User: The target is a DUF4259 domain-containing protein from an unclassified Nocardiopsis.

Target sequence: MGTWGAGVFENDTAEDLLEALAPMDSGGRERLLVSVLAPAGSVDPAEALAGVALVAVGISGNPVFSGAEDHPGMENWFRRDSLVGICGIALRVLQVMENESHQYWNGWIDEDDKAEALVDVARMKSMLSGG

Starting nanobody, numbered sequentially along the chain: EVQLVESGGGLVEAGGSLRLSCVASGLTFSNYNMAWFRQVPGQEREFVSHISHRGRYTYYADSVKGRFTISRDNAKNAMYLQMNELKPDDTAVYYCAATRASGGPSKLPENYDFWGQGTQVTVSS

This is the structural model for those sequences.
């Protein structure tokens, strides 16, 4: 039996992003983060949400999302002035994604997982607004 | 050209087992989430199981949980469905389907880009 997860880092796409970021220098990390925050219909929403979570963690200093423990120090991966500069983009991603009519939410196999995933979206929004 | 080819279907007595295979070509298999659907004539395709592109996450319809096991072998470009404790209600054409690894796990056929031709599973009572 495999596992399933509803957290923003609990999917293969997000985990691939974290694994790619971990060995990069700060310039590479910043370029990749910016590129994944570009919302569009064919853009990868799971990757974009993981990018928003990284901004939220960096601004708050608090890596609260499940899976963050596999990458100690991720709250320091990005310079704060860089994160402040893209916080507006991250908030726009959340504004698009919090709408349950967005295609990303269509057809989830388990409704309890979907509800839990929406809790993470709300948490990211609070973290970015408080920061 | 992308091709997904199912095999392993057949006739089996209730309580029996079958193992379905899906072999993919024409795509980078490890970039695709994979799923099994099934269809009875005159009805919509029904979600059976889903596996994430690296294989870390698996999902099942309630009707098959505990009886079916999805797996994949990315080195062989293959996905499998081990079906145990088969029931007459499992009789259907089984399809493998693929979608780019870019979203949450989906039970909706329209979220899948590529489909196999199907393999018949018939469970006699």

Reply: All structures and binding effects here come from computation, not from measurement.

User: What does A101N+P105R+N111Q do in CDR3?

Reply: Predicted affinity decreases. Binder Pro105 rests against target Ile109, while Arg105 packs on Trp108 and hydrogen bonds to the backbone at Gly5 and Ile109. Gln111 trades a hydrogen bond to the target's Asn106 backbone for one to Gln103, and position 101 remains peripheral. Over in CDR2, Arg56 loses its salt bridges to target Asp12 and Glu19, although Arg54 gains one to Glu15. The new contacts may not repay the lost ones, but no single edit can be blamed.

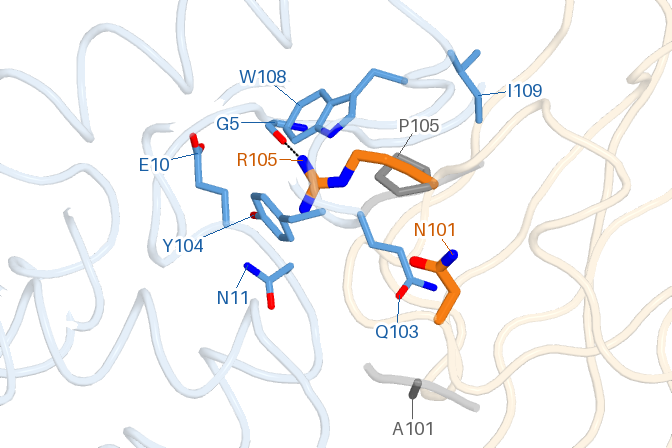
P105R and A101N near target Gly5, Gln103, Trp108 and Ile109, with old side chains in gray, new ones in orange and target residues in blue. Only one of the repeated predictions is pictured each time, with dashes for its possible hydrogen bonds; a bond that most other predictions lack is treated as absent in the text.

User: What about A101Y alone?

Reply: It is predicted to be harmless, with no real gain. Ala101 in CDR3 only grazes target Thr13 and Asp44, and tyrosine extends far enough to pack on Asp44. There seems to be room for a ring, but a charged carboxylate offers it little hydrophobic surface. The starting nanobody remains the working design.

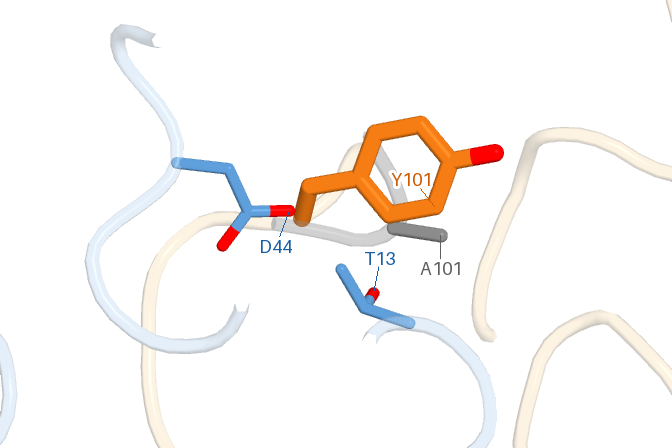
A101Y beside target Thr13 and Asp44.

User: How does G104P+S106G+K107V fare?

Reply: This CDR3 combination is predicted to be very damaging, and the nanobody has no reliable placement on the target. In the working design, Gly104 and Ser106 make only glancing contact, while Lys107 pairs backbone to backbone with target Gly107 and packs on Ile109. Such pairing depends on loop shape. Proline restricts the backbone, glycine loosens it and valine favors an extended form, so any of them could upset the fit.

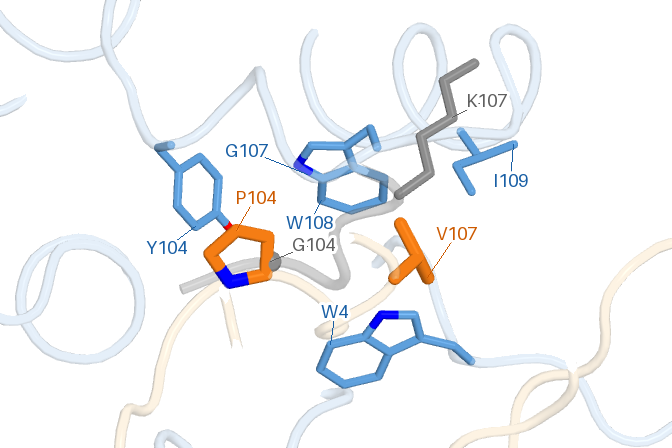
K107V and G104P near target Tyr104, Gly107, Trp108 and Ile109.

User: And G103P, in the same loop?

Reply: Predicted affinity is essentially unchanged. Binder Gly103 brushes target Asp44 and Tyr104, and proline brushes Gln103 and Tyr104. The loop apparently accepts a rigid residue here, but gains no firm contact from it, so the edit is not kept.

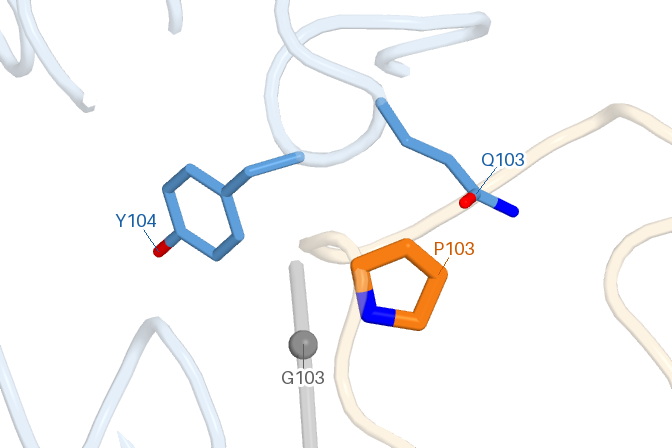
G103P beside target Gln103 and Tyr104.

User: What happens with R100L?

Reply: The edit is predicted to be tolerated, without benefit. Neither arginine nor leucine at this CDR3 position holds a lasting contact with the target, which probably explains why the charge is dispensable. Binder Lys107 picks up packing on target Trp108, but the working design stays as it is.

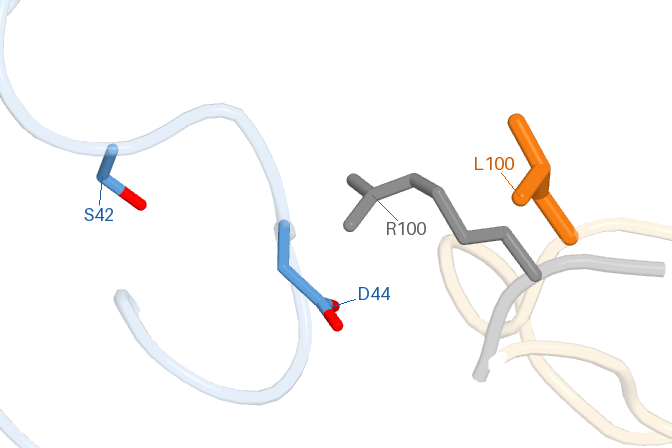
R100L with target Ser42 and Asp44.

User: What does S52H+H53R+Y59N do in CDR2?

Reply: It is predicted to destabilize the complex severely, leaving no dependable binding pose. Binder Ser52 and the His53 backbone normally hydrogen bond to target Asp12, His53 also bonds to Asp16, and Tyr59 packs on Trp4 and Ile109. Larger residues may crowd Asp12, while asparagine removes an aromatic surface. These effects cannot be separated here.

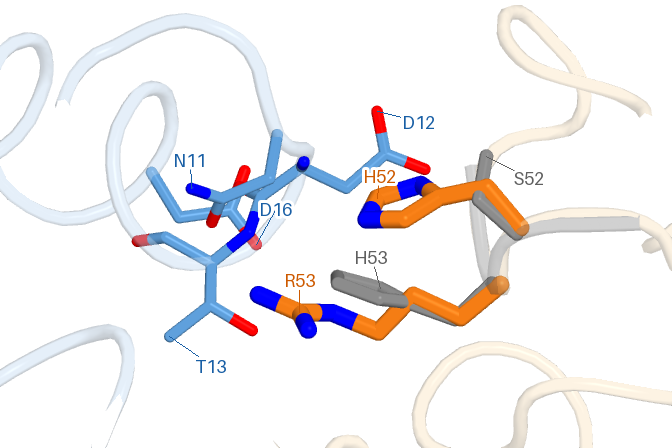
H53R and S52H, laid onto the earlier design's pose, near target Asn11, Asp12, Thr13 and Asp16.

User: What about R54N+R100L+L108N?

Reply: Predicted affinity drops sharply, and no convincing pose emerges. Arg54 in CDR2 forms salt bridges with target Asp16 and Glu19, which the short, neutral asparagine cannot reproduce. Leu108 in CDR3 packs on target Asn106 and Gly107, and asparagine would make that surface polar. Since R100L alone is predicted to be harmless, the other edits are the likelier causes.

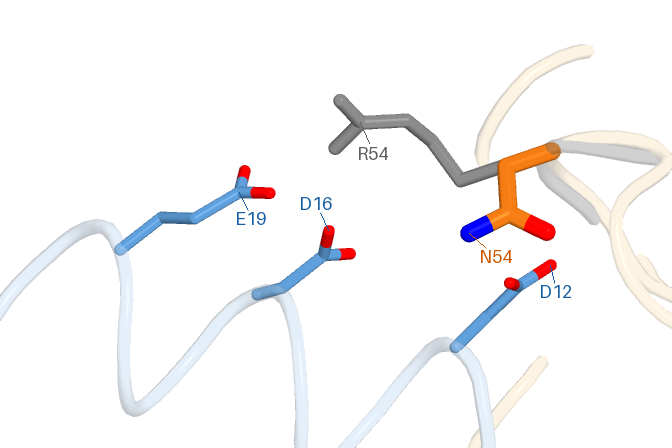
R54N, laid onto the earlier design's pose, near target Asp12, Asp16 and Glu19.

User: And S106L by itself?

Reply: This CDR3 edit is predicted to be highly harmful, with no trustworthy pose for the complex. Binder Ser106 only skims target Asn106, Gly107 and Ile109, so lost contacts hardly explain it. Serine may instead support the loop's shape or fit a space too tight for leucine. A lightly contacting residue is not necessarily free to change.

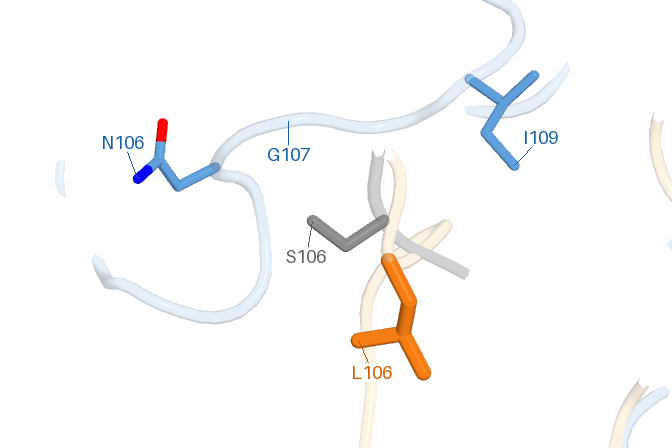
S106L, laid onto the earlier design's pose, near target Asn106, Gly107 and Ile109.

User: How does T58V+T99S+A101L turn out?

Reply: Predicted affinity increases, and this becomes the working design. In CDR3, Leu101 packs on target Asp44, and position 99 has no steady contact before or after. Binder Gly104 gains a backbone hydrogen bond with target Tyr104, and Pro105 gains packing on Trp108. In CDR2, Val58 loses threonine's backbone bond to target Thr3, and Tyr59 leaves Trp4.

Better seating of CDR3 may outweigh those losses, though no edit can take the credit alone. Tyr101 also reaches Asp44 without predicted benefit, so that contact is a doubtful explanation.

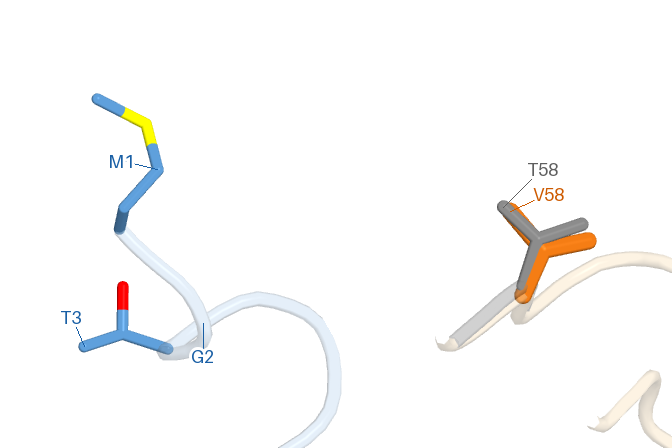
T58V beside target Met1, Gly2 and Thr3.

User: What does R54Y do on that background?

Reply: It is predicted to be damaging and is not kept. Tyrosine preserves this CDR2 position's backbone hydrogen bond to target Asp12 and its packing on Asp12 and Asp16, but loses the salt bridge to Asp16. Binder Arg56 gains a backbone bond to target Thr3, evidently not enough to compensate. This acidic helix appears to want positive charge as well as bulk.

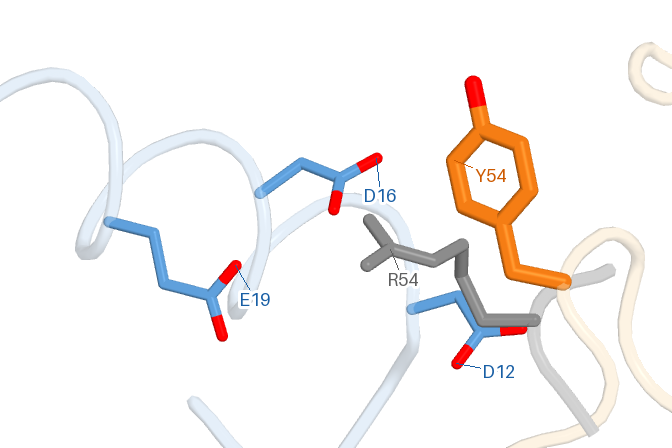
R54Y near target Asp12, Asp16 and Glu19.

User: What about H50F+R56K+S106T?

Reply: Together they are predicted to destabilize the complex greatly. In CDR2, Phe50 packs on target Ile109 as histidine does. Arg56 forms salt bridges with target Asp12, Glu15, Asp16 and Glu19, whereas lysine, lacking the broad guanidinium group, keeps only Glu15. In CDR3, Thr106 gains a hydrogen bond to the target's Asn106 backbone.

Other contacts form, including a salt bridge from binder Arg54 to Glu15, but binder Gly55 and Gly104 lose their backbone bonds to target Asp12 and Tyr104. Both loops seem disturbed, and the responsible edit is uncertain.

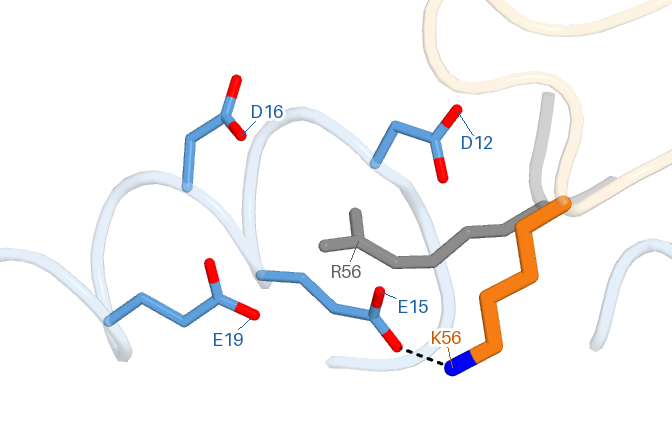
R56K near target Asp12, Glu15, Asp16 and Glu19.

User: What happens with Y57N?

Reply: It is predicted to be advantageous and joins the working design. Tyr57 in CDR2 lies across target Trp4, Glu10, Asn11, Asp12 and Glu15, hydrogen bonding to Glu15. Asparagine retains only the Trp4 packing. Meanwhile, binder Arg54 gains a salt bridge to Glu15, and Arg56 gains a backbone bond to target Thr3 while giving up its Asp12 contacts and its packing on Glu15.

Removing the ring may let the loop settle better or spare acidic groups an unfavorable burial. The contacts do not settle why, but they show that touching more of the target need not help.

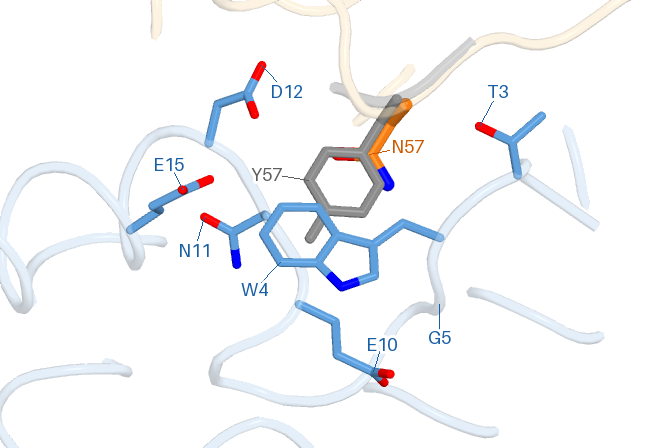
Y57N near target Trp4, Glu10, Asn11, Asp12 and Glu15.

User: And S52A?

Reply: Predicted affinity decreases, so serine stays. Alanine at this CDR2 position still packs on target Asp12, but has no hydroxyl to hydrogen bond with it. With so little else altered, that bond is the likely reason: an enclosed carboxylate needs donors to replace the water it loses.

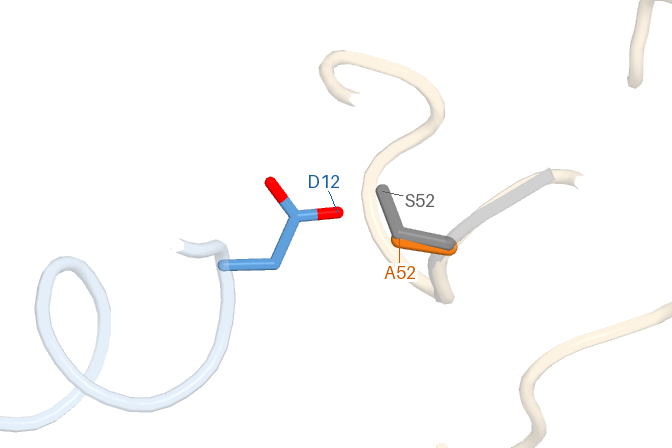
S52A beside target Asp12.

User: What does R54Y do with Asn57 in place?

Reply: Here it is predicted to be strongly harmful, and Arg54 stays. In this working design, the arginine forms salt bridges with target Glu15, Asp16 and Glu19. Tyrosine loses them all, though it keeps the backbone bond to Asp12 and some packing. Binder Arg56 regains its Asp12 salt bridge without rescuing the design. The larger penalty fits Arg54 carrying more of the charge pairing after Y57N.

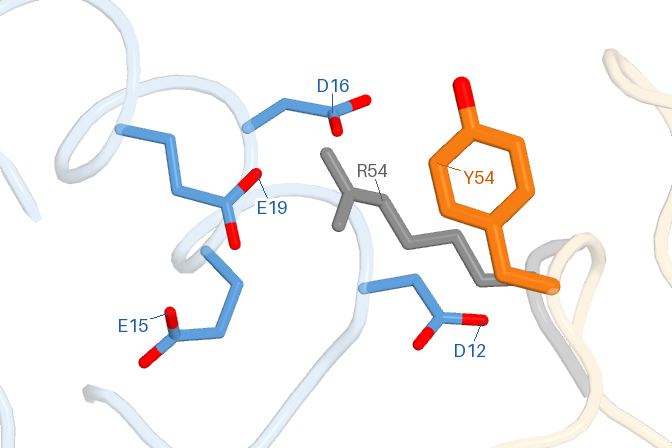
R54Y near target Asp12, Glu15, Asp16 and Glu19.

User: How about G103N?

Reply: The edit is predicted to stabilize the complex and is carried forward. Gly103 in CDR3 only grazes target Tyr104, whereas asparagine hydrogen bonds to target Gln103. Binder Tyr59 also gains packing on target Asp110, while Arg54 and Arg56 lose their salt bridges to Glu15. The new amide pairing plausibly drives the gain. Proline, tested on the starting design, makes no such bond and brings no predicted benefit.

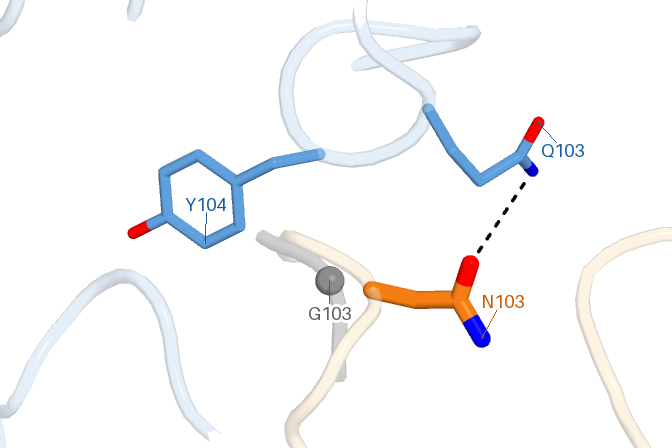
G103N beside target Gln103 and Tyr104.

User: Which design is best overall?

Reply: The one carrying Y57N+T58V+T99S+A101L+G103N. Its predicted affinity is far higher than the starting nanobody's, and its interface is modelled with confidence.

Its sequence is: EVQLVESGGGLVEAGGSLRLSCVASGLTFSNYNMAWFRQVPGQEREFVSHISHRGRNVYYADSVKGRFTISRDNAKNAMYLQMNELKPDDTAVYYCAASRLSNGPSKLPENYDFWGQGTQVTVSS

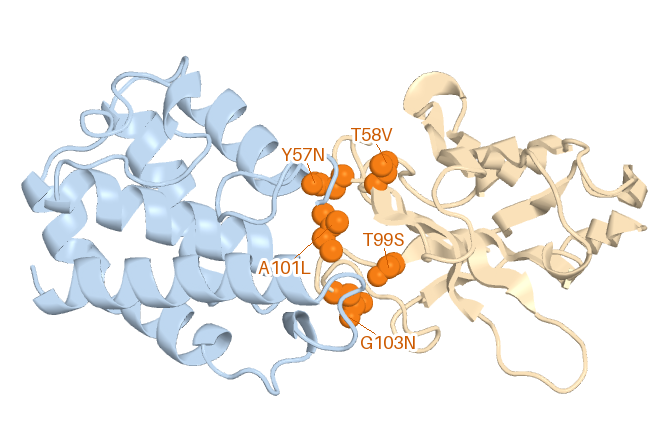
The final complex, with the target in pale blue, the binder in pale orange and side chains that differ from the start as orange spheres.

User: What does this target want from a binder?

Reply: The predictions favor hydrogen bond donors and positive charge against its acidic helix. In CDR2, Ser52 and the backbone of Arg54 and Gly55 hold target Asp12, His53 bonds to Asp16, and the Arg54 side chain pairs with Asp16 and Glu19. Asparagine is preferred to tyrosine at binder position 57, beside target Trp4, with the backbone of Arg56 and Val58 bonding to Thr3.

Along target Gln103 to Ile109, the predictions favor a CDR3 shaped for backbone pairing through Gly104, Pro105 and Lys107, with an amide at binder position 103 to meet Gln103. Binder Phe47, His50 and Tyr59 supply rings around target Ile109, and Pro105 and Leu108 add nonpolar packing. Binder positions 100 and 101 appear more permissive.

The predictions argue against removing the Ser52 hydroxyl, neutralizing Arg54 or putting a bulky residue at binder position 106. Lysine at 56 and reshaping the rest of the CDR3 tip also look risky, though that evidence comes only from combined edits.